Target, bacterial D-aminoacyl-tRNA deacylase: MRVVIQRVKHAQVSIGGQEHSHIDQGLLVLLGITHDDTPSDAEWLVQKILKMRIFDDEAGVMNRSVLDVNGAVMVVSQFTLMAATQKGNRPSYIRAARPEQAIPLYEYFIENLNQSLQTPAATGEFGADMQVSLLNDGPVTIIMDTHNKE

Starting minibinder, 76 residues: GVSKAELIRFAKERLEERGLPAESSEDSARYDGKEMSFSISVSEGLVEIVVSGSWESVDFLLAIATAILTYRAENS

Predicted complex (target, then binder):
């Protein structure tokens, strides 16, 4: 299971020109799920996301977690995060989970986040035409992968 | 770190190598297609990205956005 995390000043998902979800200061989490991922992978990533100190304190030092600053979290599923570049620069989704396999684990990931967040995580909508906007707060970009813990 | 002009040039290159011909300025790049769109702008060290399209198009465009923001973060 892989995440790419952007610290944002705000992020939004719109559907049909209408706001579907919005966050202010917080994290945009792009979540990639493989067919062999488990609930334990989700639990490990959620704990890392909630505890990592990537928000500035009053002295301008990154000593605060998203929970410490009462930041919001937006989660968007991302099949291309699991793409592997093979010889010849061809991305492949062969190891990505199908939607029917991914959706229950994606929902479990959200449920786990929501156990600690004061405001439920914002999400996109599966199968919808969307506009996704973000204002990056950084540069702060974090990549984590449960198959290659870095 | 990465200048805004350098980040925009990198973004344009990532879009074009994926078959998305982009119009650019010193501080922005944009692709507008029939079925999807991508924009990036840089102002005072802030990076705004907007992507739109079908679910699959947004998935694809967010991977491009990730590459751009990762490049900026790694070279800051």
């Amino acid at each position: 299971m892989r995440v790419v995390i952007q610290r944002v000043k705000h992020a939004q998902v719109s559907i049909g020109g209408q706001e579907h979800s919005h966050i202010d200061q917080g994290l945009l989490v792009l979540l990639g799920i493989t067919h062999d991922d488990t609930p334990s992978d989700a639990e490990w990533l959620v704990q890392k996301i909630l505890k990592m100190r990537i928000f500035d304190d009053e002295a301008g030092v990154m000593n605060r977690s998203v929970l410490d600053v009462n930041g919001a979290v937006m989660v968007v599923s991302q099949f291309t995060l699991m793409a592997a570049t093979q010889k010849g620069n061809r991305p492949s989704y062969i190891r990505a989970a199908r939607p029917e396999q991914a959706i229950p684990l994606y929902e479990y990931f959200i449920e786990n986040l929501n156990q600690s967040l004061q405001t439920p995580a914002a999400t996109g909508e599966f199968g919808a035409d969307m506009q996704v906007s973000l204002l990056n707060d950084g540069p702060v970009t974090i990549i984590m992968d449960t198959h290659n813990k870095e | 770190g990465v200048s805004k002009a350098e980040l925009i040039r990198f973004a344009k290159e990532r879009l074009e190598e994926r078959g998305l011909p982009a119009e650019s300025s010193e501080d922005s790049a944009r692709y507008d297609g029939k079925e999807m769109s991508f924009s990036i702008s840089v102002s005072e060290g802030l990076v705004e990205i907007v992507v739109s399209g079908s679910w699959e198009s947004v998935d694809f465009l967010l991977a491009i956005a990730t590459a751009i923001l990762t490049y900026r973060a790694e070279n800051s």

The binder's fourth strand pairs with a target strand, its Val47, Ile49, Val51 and Gly53 forming backbone hydrogen bonds with target Asn136, Leu134, Val132 and Met130, respectively. The binder's second helix lies alongside, reaching from the target loops around Phe79 and Phe126 to Val4, Gln6 and Pro139. All structures and outcomes here are computed, not measured.

## Variant 1

E48Q/L62F is predicted to be very harmful relative to the starting design. Binder Glu48, on the strand, grazes target Leu134 and Leu135, while helix residue Leu62 sits lightly against target Leu30, Val76, Gln78 and Val132. The variant cannot be placed reliably. Phenylalanine may crowd this mostly hydrophobic patch, but its effect is not isolated.

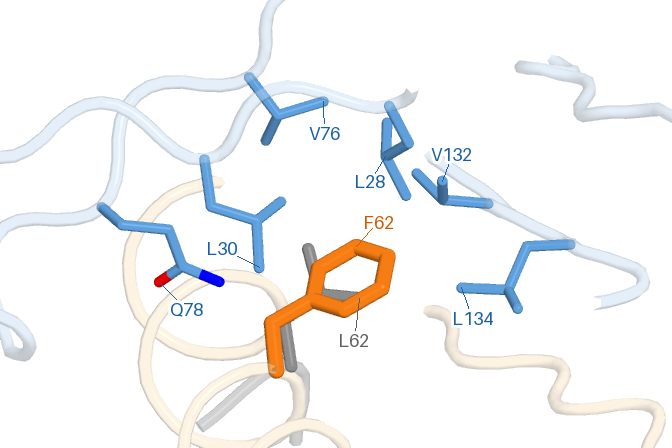
L62F near target Leu30, Val76 and Val132, with the old side chain gray, the new one orange and target residues blue. Only one of the repeated predictions is pictured each time, with dashes for its possible hydrogen bonds; the text counts only contacts that most of the models share.

## Variant 2

With E48V/V58E/D59L, the modelled interface deteriorates. Binder Asp59 originally hydrogen-bonds to the backbone of target Phe79 and Thr80; leucine has no polar group for this and finds no stable contact. The binder sits differently, with position 58 leaving target Met130 for Pro139 and Thr141, and binder Val48 meeting target Met144. Losing the aspartate may contribute to the shift.

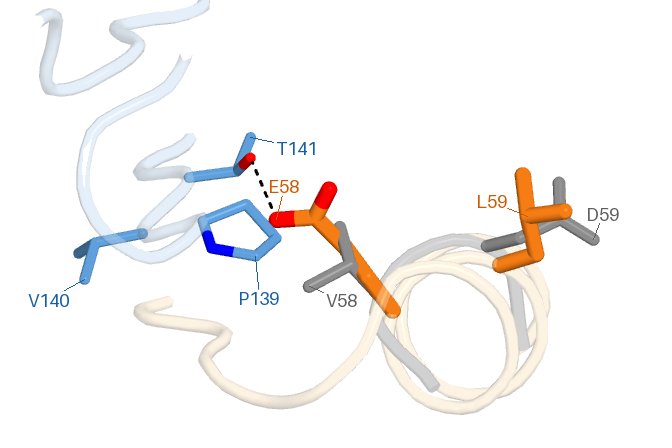
D59L and V58E near target Pro139, Val140 and Thr141, with the old binder overlaid on the new pose.

## Variant 3

S54A/L69F is far inferior by the score. In the starting binder, Ser54 brushes target Ala128 and Asp129, and Leu69 rests on target Gln6 and Asn136. No dependable binding mode emerges, so a poor fit of the larger ring is only a possibility.

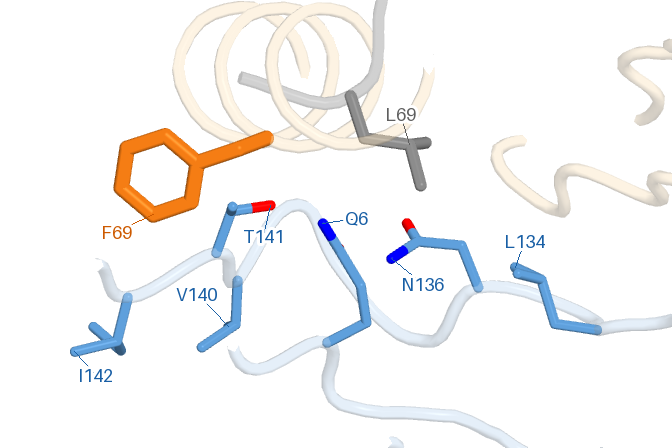
L69F overlaid on the earlier pose, near target Gln6 and Asn136.

## Variant 4

The modelled interface improves greatly with G45N/V50I/R72Q, which becomes the current lead. Binder Ile50 covers target Gln131 and Ser133 as valine does, with an extra carbon. Binder Gln72 keeps arginine's hydrogen bond to target Asn136 and its contact with Pro139, without the charge. Target Asn136 also gains a light touch from binder Asn45 and packing from binder Val47. A snugger fit there may help, although these modest changes do not single out one mutation.

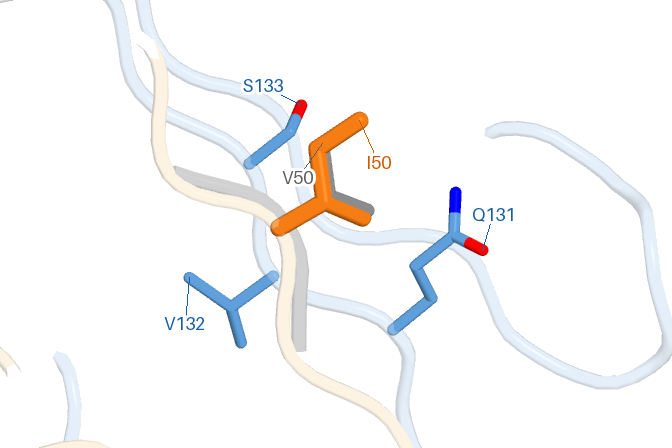
V50I beside target Gln131, Val132 and Ser133.

## Variant 5

Added to the current lead, E48L/A63E is predicted to be severely harmful. Both original residues make only marginal contact, binder Glu48 with target Leu134 and Leu135, and binder Ala63 with target Gln78. The variant has no trustworthy placement, and the contacts do not explain why.

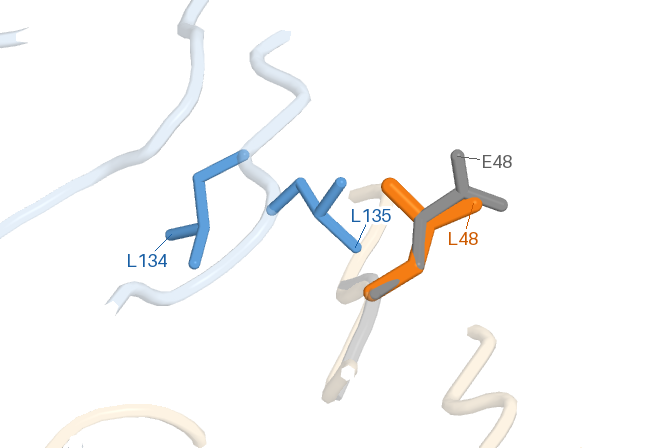
E48L overlaid on the earlier pose, beside target Leu134 and Leu135.

## Variant 6

E48V/S52M is inferior by the score. On the binder strand, Met52 lies against target Gln131 just as serine does, and Val48 still only skims target Leu134 and Leu135. The added hydrophobicity finds no new partner, but the cause of the decline is unclear.

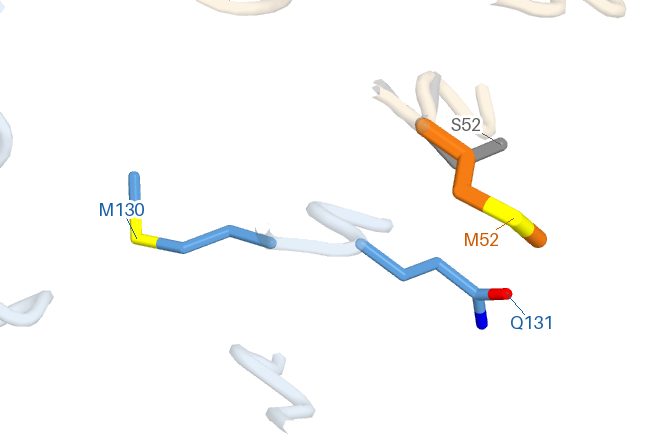
S52M beside target Met130 and Gln131.

## Variant 7

W55L/A73L makes the modelled interface deteriorate sharply. Binder Trp55 spans target Phe79 and Gly127, whereas leucine reaches only Phe126. Binder position 73 contacts target Pro139 either way. The likelier cost is the loss of the broad indole ring bridging the target loops.

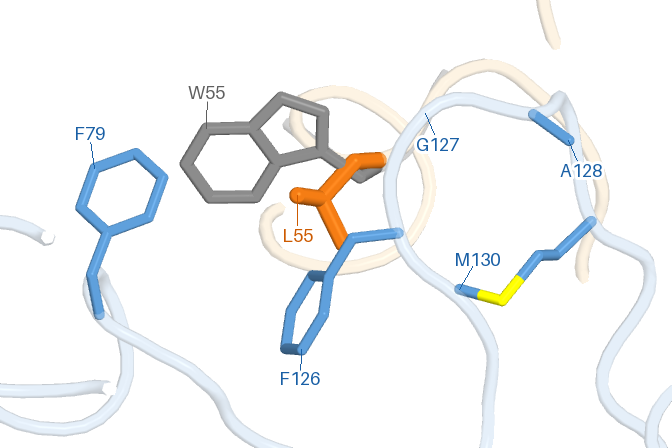
W55L among target Phe79, Phe126 and Gly127.

## Variant 8

By the score, V58R/D59E is much inferior. Binder Arg58 keeps valine's contact with target Met130 and adds Val132, bringing a charge to hydrophobic side chains. At binder position 59, glutamate bonds to the backbone of target Phe79, giving up aspartate's side-chain bonds to Thr80. Either the charge or the longer acid could be responsible.

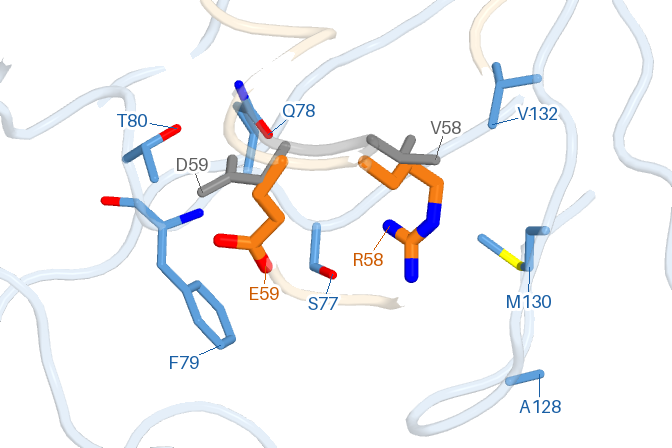
D59E and V58R near target Phe79, Thr80, Met130 and Val132.

## Variant 9

G53S/S54W/A63I is predicted to be highly harmful. In the current lead, Gly53 ends the strand pairing at target Met130, while binder Ser54 and Ala63 hardly reach the target. All three grow, and the binder's position becomes uncertain. The turn from strand to helix may need glycine's small size or flexibility.

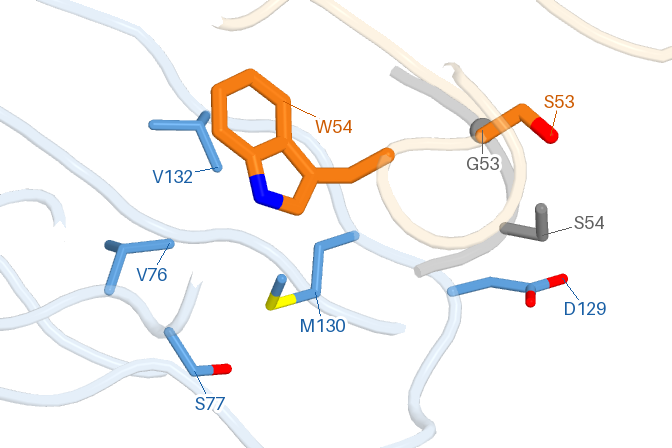
S54W and G53S overlaid on the earlier pose, near target Asp129 and Met130.

## Variant 10

The modelled interface deteriorates markedly with N45H/V47L. Binder His45 remains as peripheral as asparagine, near target Asn136 and Gly138. Binder Leu47 preserves the backbone bonds to target Asn136 but loses valine's packing there. Beta-branched valine, well suited to strands, may fit more closely.

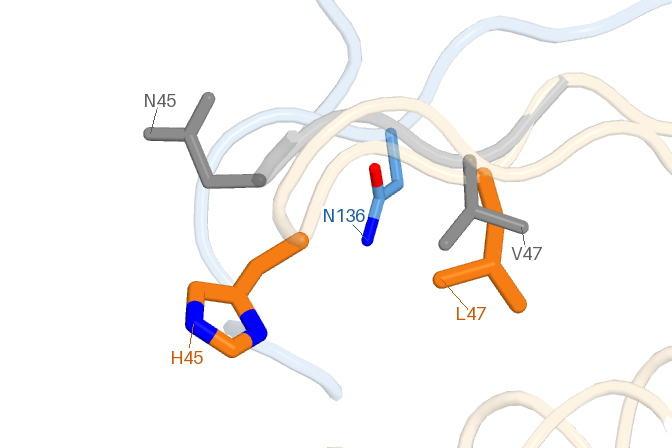
V47L and N45H beside target Asn136.

## Variant 11

W55K/D59E is predicted to be harmful. Here binder Glu59 reproduces aspartate's contacts with target Gln78 and Thr80. Binder Lys55, however, trades target Phe79 and Gly127 for Phe126, as leucine does, which again suggests that the missing ring matters.

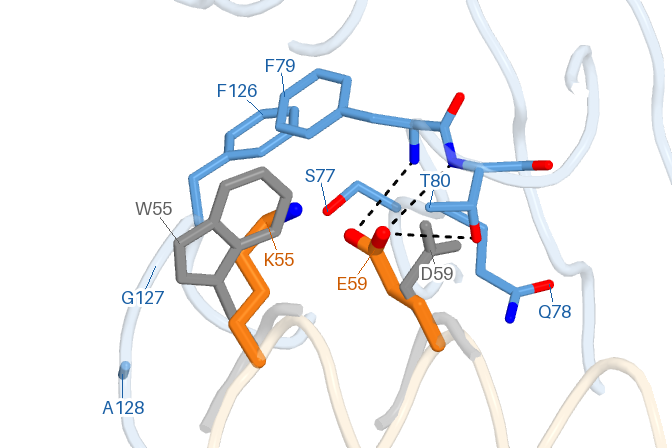
D59E and W55K near target Gln78, Phe79, Thr80 and Phe126.

## Variant 12

V51W/S54K/Q72L proves far inferior by the score. Contacts are gained: binder Trp51 reaches target Leu134 as well as Val132, and binder Lys54 and Trp55 engage target Asp129. But binder Leu72 cannot keep glutamine's hydrogen bond to target Asn136, and binder Asp59 loses its backbone bond to target Gln78. The new contacts apparently do not compensate.

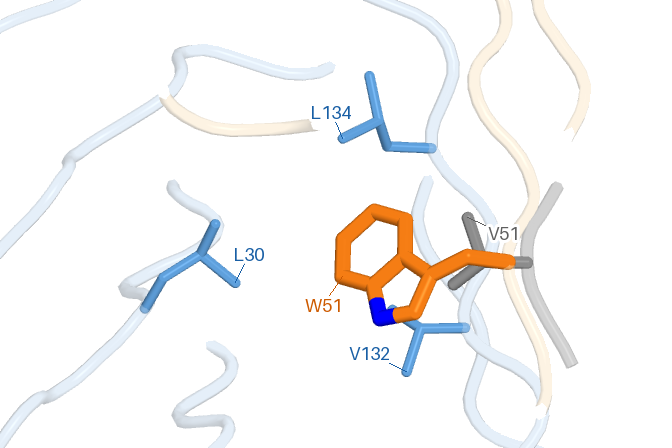
V51W near target Leu30, Val132 and Leu134.

## Variant 13

G53Y/L62F/L69P is predicted to be strongly harmful. It alters the binder residues that meet target Met130, Leu30 and Gln6, respectively, and leaves no credible pose. Proline tends to break helices and the aromatic rings demand room, so several causes are plausible.

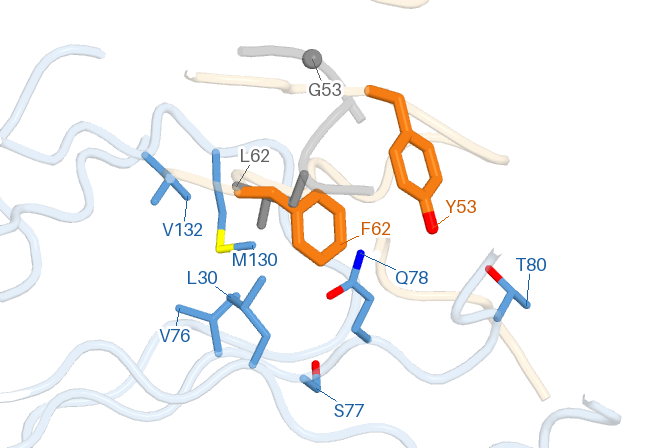
L62F and G53Y overlaid on the earlier pose, near target Leu30, Val76 and Met130.

## Variant 14

With E48V/L62F/A63L, the modelled interface deteriorates steeply. Binder Phe62 extends from target Leu30 to Leu28 and Val132, while binder Val48 and Leu63 make only glancing contacts. Wider contact need not mean better fit: extra bulk on this helix face may disturb its seating.

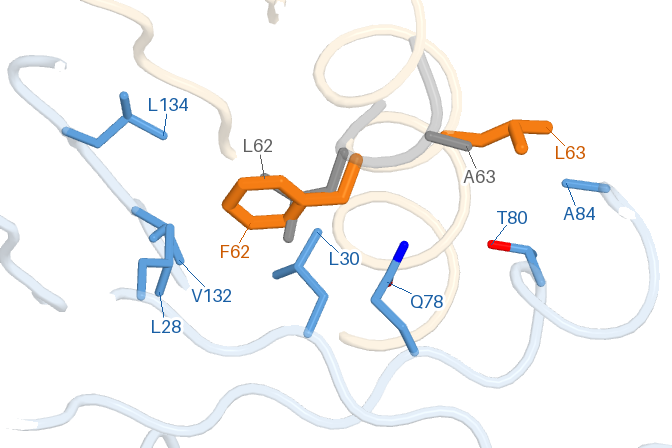
L62F and A63L near target Leu28, Leu30, Gln78 and Val132.

## Variant 15

T66I/T70I is predicted to be helpful, and this variant becomes the current lead. Binder Ile66 retains target Val4 and picks up Leu30, which binder Leu62 releases. Binder Ile70 settles against target Ile143, which threonine only brushes. Isoleucine keeps threonine's branching but replaces its hydroxyl with hydrocarbon, probably a better match for these nonpolar residues.

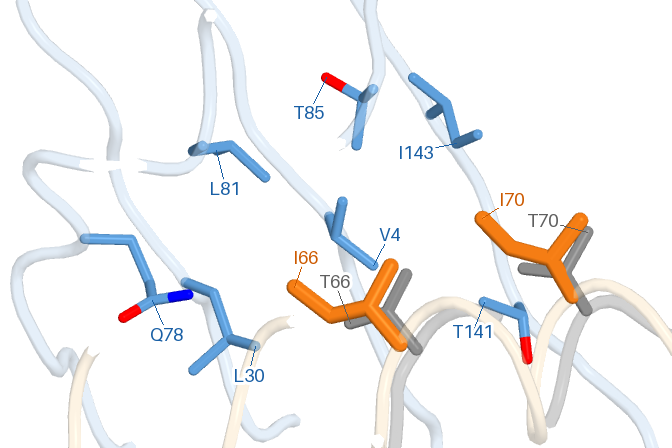
T66I and T70I near target Val4, Leu30 and Ile143.

## Variant 16

E48V/W55Y/A73F is greatly inferior to the current lead by the score. Binder Tyr55 keeps most of tryptophan's contacts, exchanging packing against target Ser77 for a hydrogen bond to its backbone. Binder Phe73 presses on target Pro139, Val140 and Thr141, a stretch alanine scarcely reaches. Binder Val48 stays peripheral, and binder Ser52 loses a hydrogen bond to target Gln131. No single cause stands out.

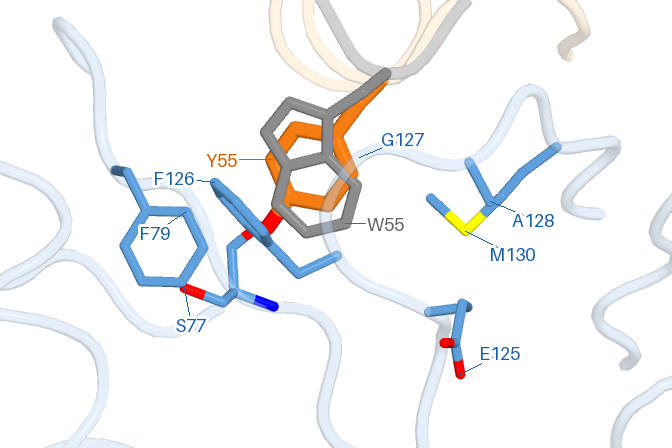
W55Y among target Ser77, Phe79, Phe126 and Met130.

## Final design

The best design is variant 15, which carries G45N/V50I/T66I/T70I/R72Q. It is far superior to the start by the score, and its interface is predicted with confidence.

Final sequence: GVSKAELIRFAKERLEERGLPAESSEDSARYDGKEMSFSISVSENLVEIIVSGSWESVDFLLAIAIAILIYQAENS

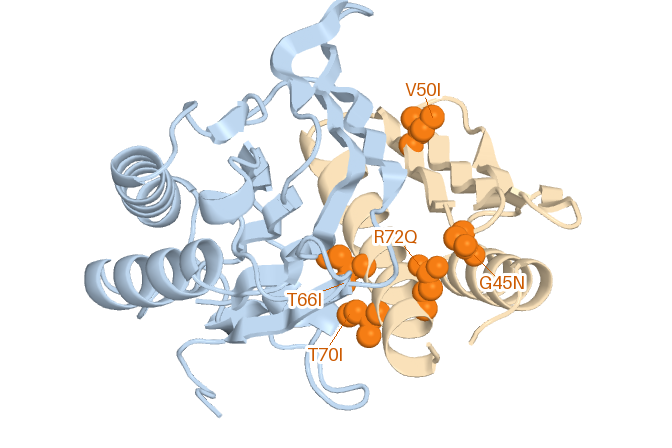
The final complex, with the target pale blue, the binder pale orange and side chains that differ from the start as orange spheres.

## What the predictions favor

The predictions favor a binder strand paired with target Met130 through Asn136, with beta-branched side chains at binder positions 47, 49, 50 and 51, glycine at 53, and asparagine at 45 in the preceding loop. On the binder helix, they favor Trp55 between the target's Phe79 and Phe126 loops, Val58 against target Met130, and Asp59 bonded to the target's Gln78 to Thr80 loop. Further along, they favor aliphatic residues: binder Ile66 and Ile70 over target Val4, Leu30 and Ile143, and binder Leu69 against target Gln6. Binder position 72 suits a polar side chain, such as glutamine, that can bond to target Asn136.

Changes to avoid in the binder include replacing Trp55, Asp59 or Gly53, placing a charge at 58, and enlarging 47, 51, 62, 63 or 73. Variants that replace binder Glu48 or Ser54 also fare poorly, despite how little target contact these residues make. Because every mutation is tested alongside others, each of these preferences is an inference.